Target: a NUDIX domain-containing protein from Eubacteriales, possibly a single domain of it.

Target sequence: MMKHDCCFNKENNRFRYRTGAILIHDGKMLFVRSKFGGYYYMLGGGVHMGETSAACIEREFLEETGIEARAERLAVVCENFFLGVGGVIDGMDCHTLEFYYTMSLCGDVSRCRQFTDDGEELVWLPVEDIPDSDVKPAFIREIIHRILHDKETIHVIEERDRRSED

Starting minibinder: SEEERKRAKKAEILRKFIEYVRERLERIREVIAKGGGSAEAKKELKRLLRQIRSAVRDFVRDYRNVDNPNYYPPDDDDDD

Predicted complex (target, then binder):
């Protein structure tokens, strides 16, 4: 890999360590809209060796949006198990450790880009719409109000896309 | 039927992908027509080609994972 990601393969297993951003401004949460799938996904990326997950999400956020934000609270730790489909992960048993931070905006929201460099739209989705929206990761739909109401870190185990043994 | 919904979703993903790639190919033709040897032109060509490569990855992901709503491996290519 060109990046120094906290990522490794052993046999058919792939481990990766990622972060994601939960940024609320004026009652709306920031997402990226998929170019083709029509779903909304959270800003985030792979943690580099030698950086904290908080530093990672701050770096990824600035890169994607052009504005600075600070990681505030580690709201979710997710153990995500899924069958890899497509690309370099095709057919692999993927095991991803995911840290999700609530974020606070450090700059003027008007400076936020409308599109990423890859031409995907940056979209502010009303928080109340999230449970009925096609957002990823899907568990966010289920627990967004807990995230905003509770101050504790929520532990999620996501296995719904795991390789079927049947 | 559920199979018809799945086909319709895949067809929409494919249509959007084709339009996205077509737009980038047209931009490439324009850059080349204006004399694609300048440093500025070479930078734009690299950017457009990178966008197309990323789009192929994203298309295959979204097309093949129509049935996997919880799957979430964004940015799994390292072409930067």
């Amino acid at each position: 890999m060109m990046k120094h990601d906290c990522c490794f393969n052993k046999e058919n297993n792939r481990f990766r360590y990622r972060t994601g951003a939960i940024l609320i401004h004026d009652g709306k949460m920031l997402f990226v809209r998929s170019k083709f799938g029509g779903y909304y996904y959270m800003l985030g990326g792979g943690v580099h060796m030698g950086e904290t997950s908080a530093a990672c999400i701050e770096r990824e956020f600035l890169e994607e949006t052009g504005i600075e934000a600070r990681a505030e609270r580690l709201a979710v730790v997710c153990e995500n198990f899924f069958l890899g489909v497509g690309g370099v992960i095709d057919g692999m048993d993927c095991h991803t450790l995911e840290f999700y931070y609530t974020m606070s905006l450090c700059g003027d929201v008007s400076r936020c880009r409308q599109f990423t460099d890859d031409g995907e739209e940056l979209v502010w989705l009303p928080v109340e719409d999230i449970p009925d929206s096609d957002v990823k990761p899907a568990f966010i739909r289920e627990i967004i109000h807990r995230i905003l109401h509770d101050k504790e870190t929520i532990h999620v185990i996501e296995e719904r896309d795991r390789r079927s043994e049947d | 039927s559920e199979e018809e919904r799945k086909r319709a979703k895949k067809a929409e993903i494919l249509r959007k992908f084709i339009e996205y790639v077509r737009e980038r190919l047209e931009r490439i033709r324009e850059v080349i027509a204006k004399g694609g040897g300048s440093a500025e032109a070479k930078k734009e060509l690299k950017r457009l080609l990178r966008q197309i490569r990323s789009a192929v990855r994203d298309f295959v992901r979204d097309y093949r994972n129509v049935d996997n709503p919880n799957y979430y491996p964004p940015d799994d290519d390292d072409d930067d």

All structures and binding outcomes here come from prediction, and none is measured.

## Variant 1

Under F to I at position 59, R to W at 61 and D to W at 75, the binder's predicted affinity falls sharply. In helix 2, I59 still touches target F36, but W61 trades a hydrogen bond to target Y39 for packing on V85. W75, in the tail loop, finds no steady partner. The pose shifts, and no single swap can be blamed.

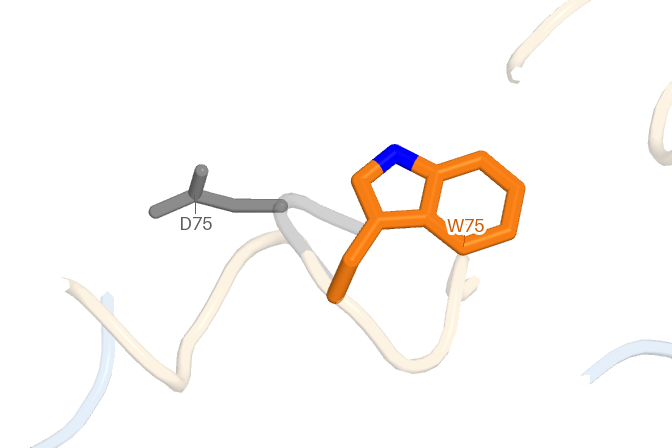
D to W at position 75, old binder laid onto the new pose, with the old side chain gray, the new one orange and no target residue (blue in close-ups) near enough to draw. In every panel, a dashed line is a polar contact in that particular model; the description keeps to bonds found in a majority of the models.

## Variant 2

For the binder in complex with the target, I to L at position 13, P to W at 74 and D to M at 78 together reduce predicted affinity. L13, in helix 1, stays on target F36. In the tail, W74 gains packing on target R18, Y41 and G44, and M78 removes a like charge near target D5. However, binder Y71 leaves target F82, so the added bulk may displace existing packing.

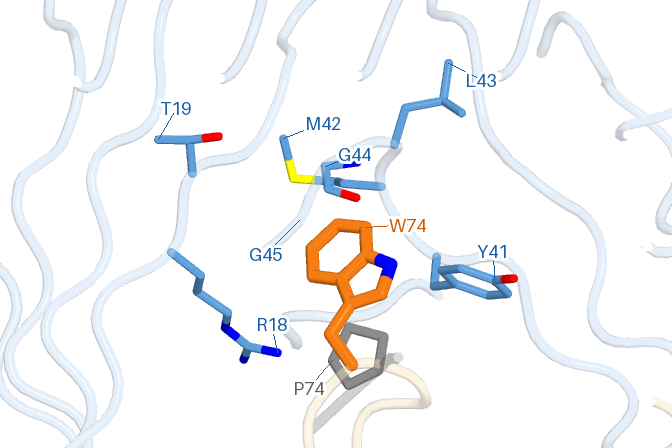
P to W at position 74, with target R18, Y41 and G44.

## Variant 3

This variant has I to F at position 13, S to T at 54 and D to P at 75; computed affinity is greatly decreased relative to the parent. No reliable pose emerges. In the parent, I13 rests on target F36, while S54 and D75 only graze the target. Crowding by F13 or a tail stiffened by proline is possible, but neither is isolated.

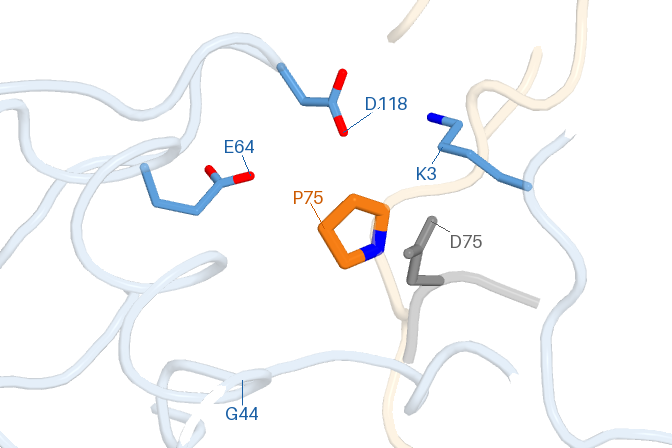
D to P at position 75, with target K3, G44, E64 and D118.

## Variant 4

Per the model, F to W at position 17 probably leaves recognition of the target intact. The larger helix 1 ring still meets target F36. Binder F59 loses that contact while binder R57 gains a salt bridge to target D118, perhaps an even trade. The parent stays.

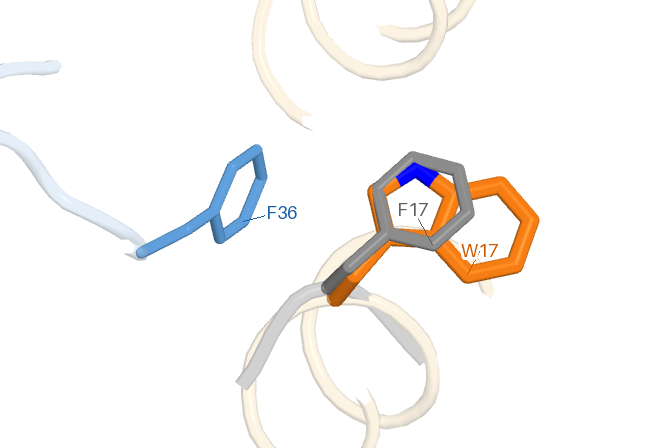
F to W at position 17, with target F36.

## Variant 5

Carrying F to L at position 17, R to A at 64 and D to S at 75, the binder is expected to attach much less firmly. L17 keeps target F36, and S75 remains marginal. In helix 2, A64 gives up arginine's salt bridge to target D90 and most of its packing on V85, a plausible but unproven cause.

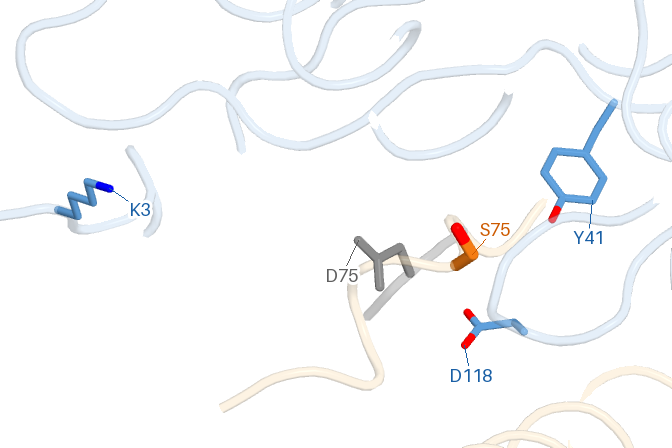
D to S at position 75, with target K3, Y41 and D118.

## Variant 6

The change is Y to L at position 20, and the predicted verdict is strongly destabilizing for binding. Both side chains reach target K35 and F36 from helix 1, so the contacts alone do not explain the drop. A flat aromatic ring may cover the lysine chain and phenyl ring better than branched leucine.

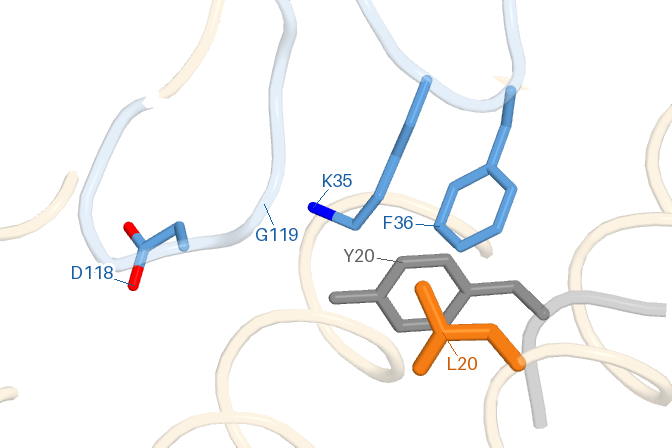
Y to L at position 20, with target K35 and F36.

## Variant 7

Under Q to E at position 51, modelled affinity moves downward. Neither helix 2 side chain touches the target steadily, and binder N68 loses target D161. The cause is unclear, though the added negative charge may be unwelcome near target D117 and D118.

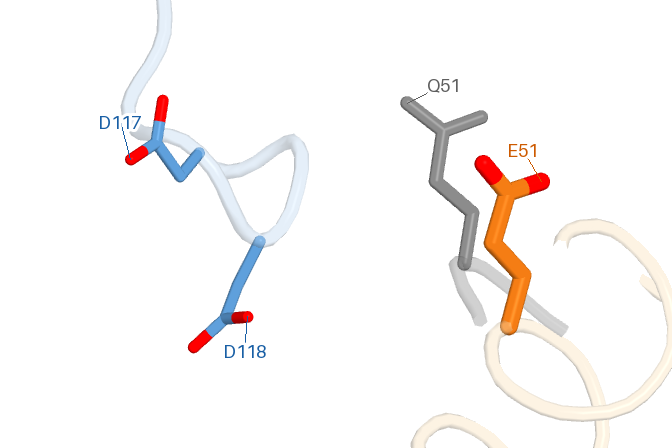
Q to E at position 51, with target D117 and D118.

## Variant 8

In the modelled complex, N to Y at position 68 is an affinity-enhancing change. This tail residue keeps target D161 and now also packs on V85, where a ring probably covers the nonpolar surface better than a small amide. Binder R57 gains a salt bridge to target D118, and binder D62 exchanges a hydrogen bond to target S34 for one to the F36 backbone. Binder R64 loses target D90, and binder N65 leaves V85. This variant becomes the parent.

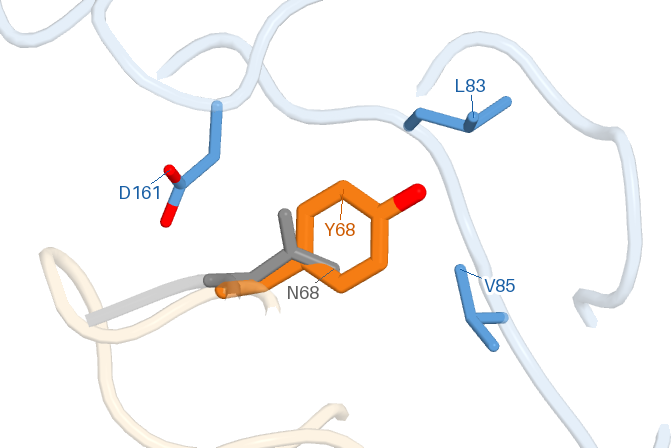
N to Y at position 68, with target L83, V85 and D161.

## Variant 9

With D to Y at position 76, predicted affinity roughly matches the parent's. The aspartate has no steady partner, whereas the tyrosine lies against target F82 and I89. This extra tail packing brings no evident gain, and the swap is not kept.

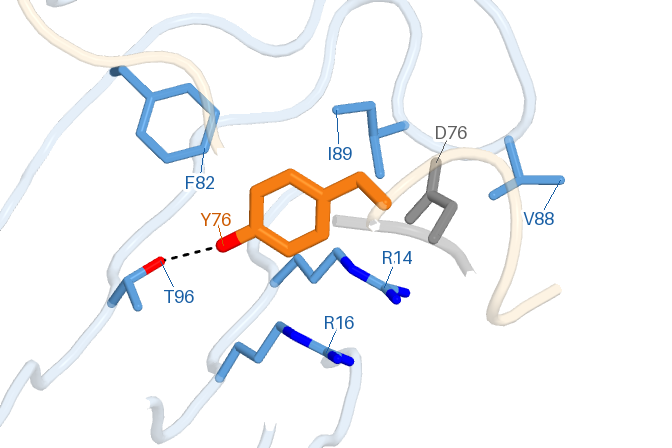
D to Y at position 76, with target F82 and I89.

## Variant 10

Per the model, K to R at position 9, K to P at 16 and D to E at 79 probably impair recognition. R9 preserves the hydrogen bond to the target G37 backbone, and E79 gains a salt bridge to target R14. P16 largely withdraws from target F36, and binder Y20 loses target K35. Proline may distort helix 1, though its effect is not separated from the others.

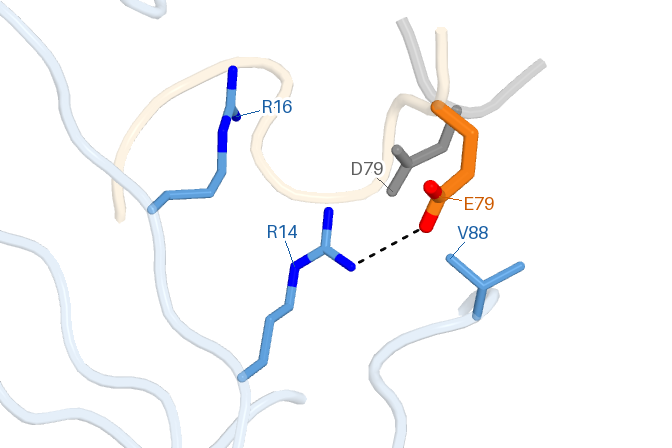
D to E at position 79, with target R14, R16 and V88.

## Variant 11

Carrying F to L at position 17, the binder is predicted to attach with about equal firmness. Leucine retains the packing on target F36, so this position seems not to need a ring. That points toward the other swaps in variant 5, although the parent differs. The swap is not kept.

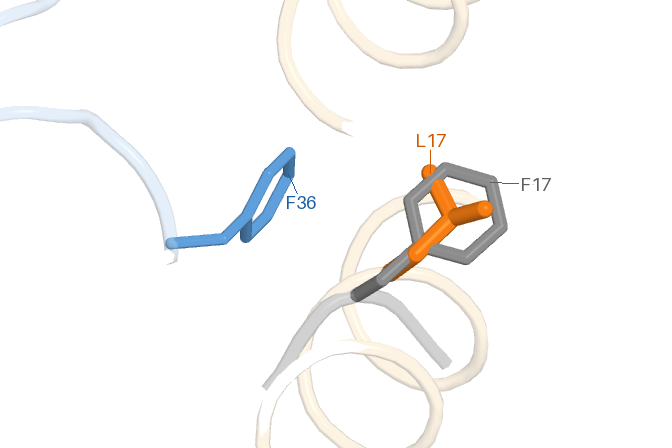
F to L at position 17, with target F36.

## Variant 12

The changes are F to H at position 17, S to H at 54 and A to K at 55, and the computed verdict is strongly destabilizing. H17 and K55 still touch target F36, K55 adds a hydrogen bond to the target D118 backbone, and H54 stays peripheral. Salt bridges from binder D58 to target K35 and binder R57 to target D118 disappear. Polar groups around F36 may be costly, as may lysine's bulk.

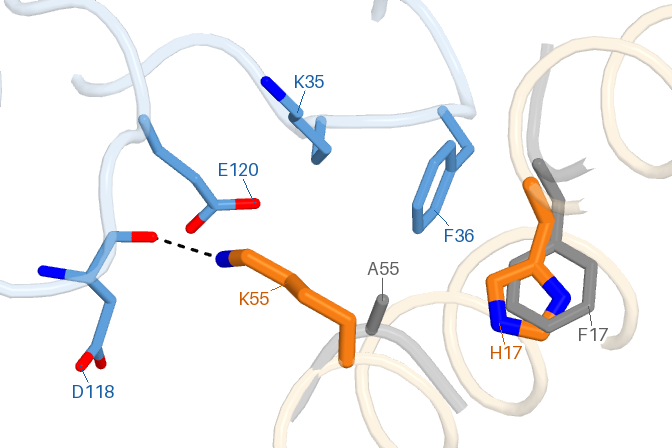
A to K at position 55 and F to H at 17, with target K35, F36, D118 and E120.

## Variant 13

Under Y to L at position 20, N to Q at 70 and D to L at 79, predicted affinity declines. L20 keeps target F36 but loses K35. The longer Q70 gives up hydrogen bonds to target A138, R160 and D161, and L79 only brushes target G87. Given variant 6, L20 probably contributes, and Q70 may too.

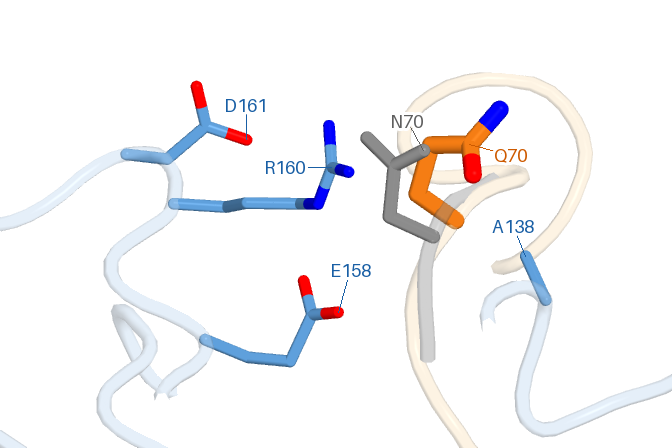
N to Q at position 70, with target A138, R160 and D161.

## Variant 14

In the modelled complex, K to S at position 9, D to Q at 58 and D to Y at 62 greatly reduce affinity. The binder has no dependable placement. In the parent, K9 hydrogen-bonds to the target G37 backbone, D58 pairs with target K35, and D62 hydrogen-bonds to target Y39 and the F36 and G37 backbone. Replacing all these side chains at once probably undoes the grip on that target loop.

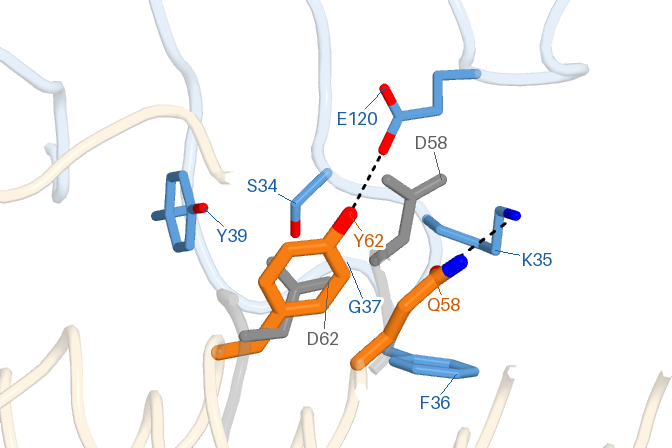
D to Y at position 62 and D to Q at 58, with target K35, F36, G37 and Y39.

## Variant 15

With I to L at position 13, computed affinity is decreased relative to the parent. Both isomers touch target F36 and G37, while in the tail binder N70 loses its hydrogen bond to target R160 and binder P74 gains target F82. Local contacts offer no explanation, but isoleucine's shape may fit better. This swap may also contribute to the loss in variant 2.

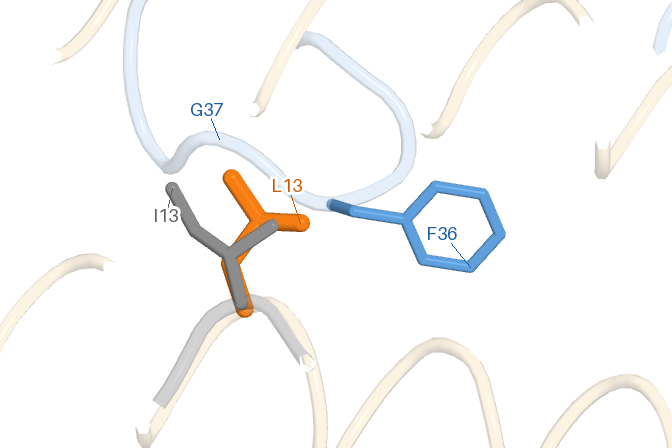
I to L at position 13, with target F36 and G37.

## Variant 16

Per the model, N to Q at position 65 probably leaves recognition intact. The longer amide in helix 2 stays on target Y39 but loses a hydrogen bond to K136. Binder D62 gains one to the target K35 backbone while nearing the like-charged E120. These changes may cancel, and the parent stays.

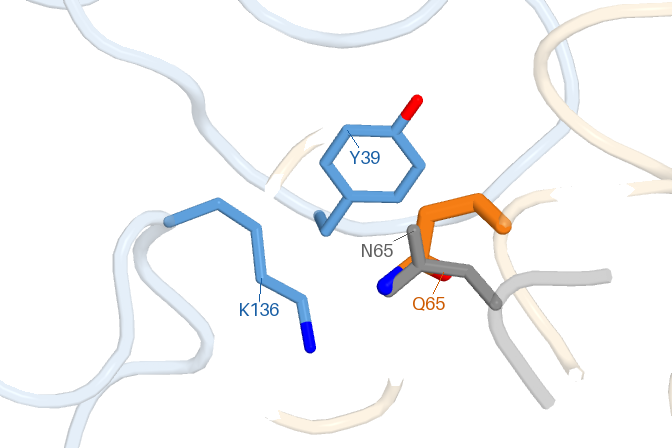
N to Q at position 65, with target Y39 and K136.

## Variant 17

Carrying Y to I at position 71, P to G at 74 and D to N at 75, the binder is expected to attach more firmly. The pose shifts. I71 packs on target V85, abandoning tyrosine's contacts with N80, F82, E98 and P137. G74, where proline only grazed target I89, makes a backbone hydrogen bond to target R16. N75 trades a salt bridge with target R18 for packing on F82. Binder Y72 and P73 gain target Y39 and Y41 respectively, while binder N70 lets go of target R160. Glycine's flexibility may let the tail resettle, but the credit belongs to the set. This variant becomes the parent.

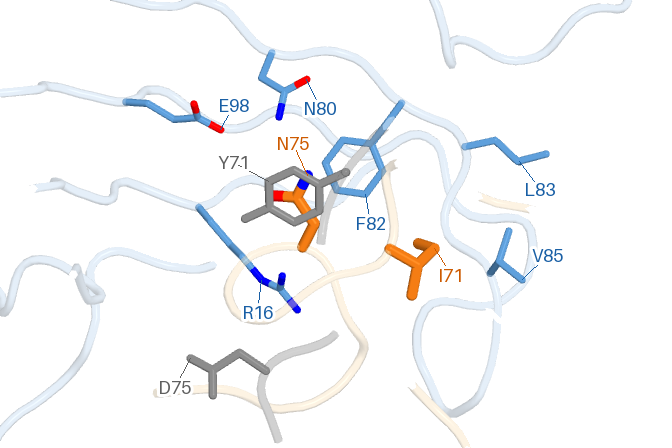
Y to I at position 71 and D to N at 75, old binder laid onto the new pose, with target R16, F82, V85 and E98.

## Variant 18

The change is P to W at position 73, and the predicted verdict is destabilizing. Proline sits on target Y39 and Y41, whereas tryptophan reaches R18 and F82 in a shifted pose. Binder N70 regains target R160, but binder Y72 loses target Y39 and binder N75 loses F82. The large ring appears to disrupt its neighbors' packing.

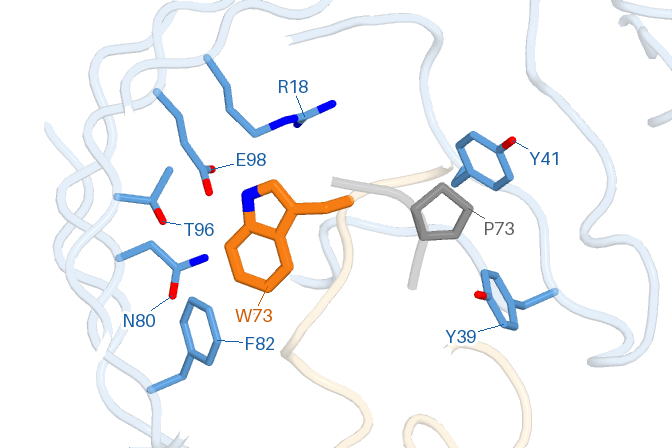
P to W at position 73, with target R18, Y39, Y41 and F82.

## The best design

Variant 17 is the best overall, with a confidently modelled interface and far better predicted binding than the start. It carries N to Y at position 68, Y to I at 71, P to G at 74 and D to N at 75.

Final sequence: SEEERKRAKKAEILRKFIEYVRERLERIREVIAKGGGSAEAKKELKRLLRQIRSAVRDFVRDYRNVDYPNIYPGNDDDDD

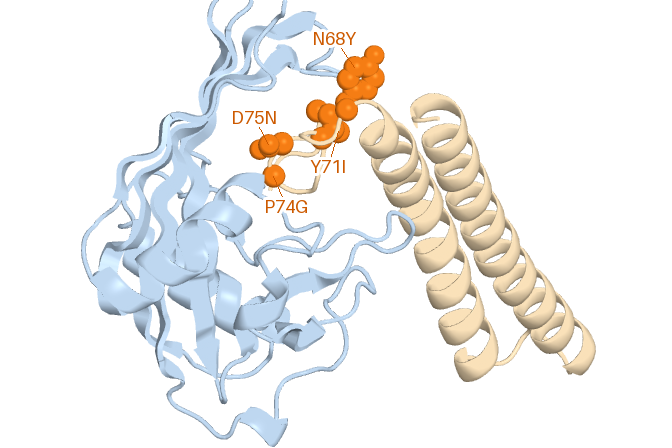
The final complex, target pale blue and binder pale orange, with side chains that differ from the start as orange spheres.

## What this target wants

The predictions favor enclosing target F36 with binder I13, F17, Y20, A55 and F59. Position 17 accepts F, W or L, whereas leucine does worse than isoleucine at 13 and much worse than tyrosine at 20. Binder K9, D58 and D62 add polar anchors to the same target loop, though none is tested alone.

In the tail, the predictions favor nonpolar cover for target V85 from Y68 and I71, together with compact P73, G74 and N75. In the final model, binder D79 and D80 pair with target R14, R16 and R18, which suits an acidic end.

They disfavor glutamate at 51 and tryptophan at 73. Proline in helix 1 and polar replacements around target F36 also look risky, although they appear only in combined swaps. Extra tail contacts alone do not ensure better predicted binding.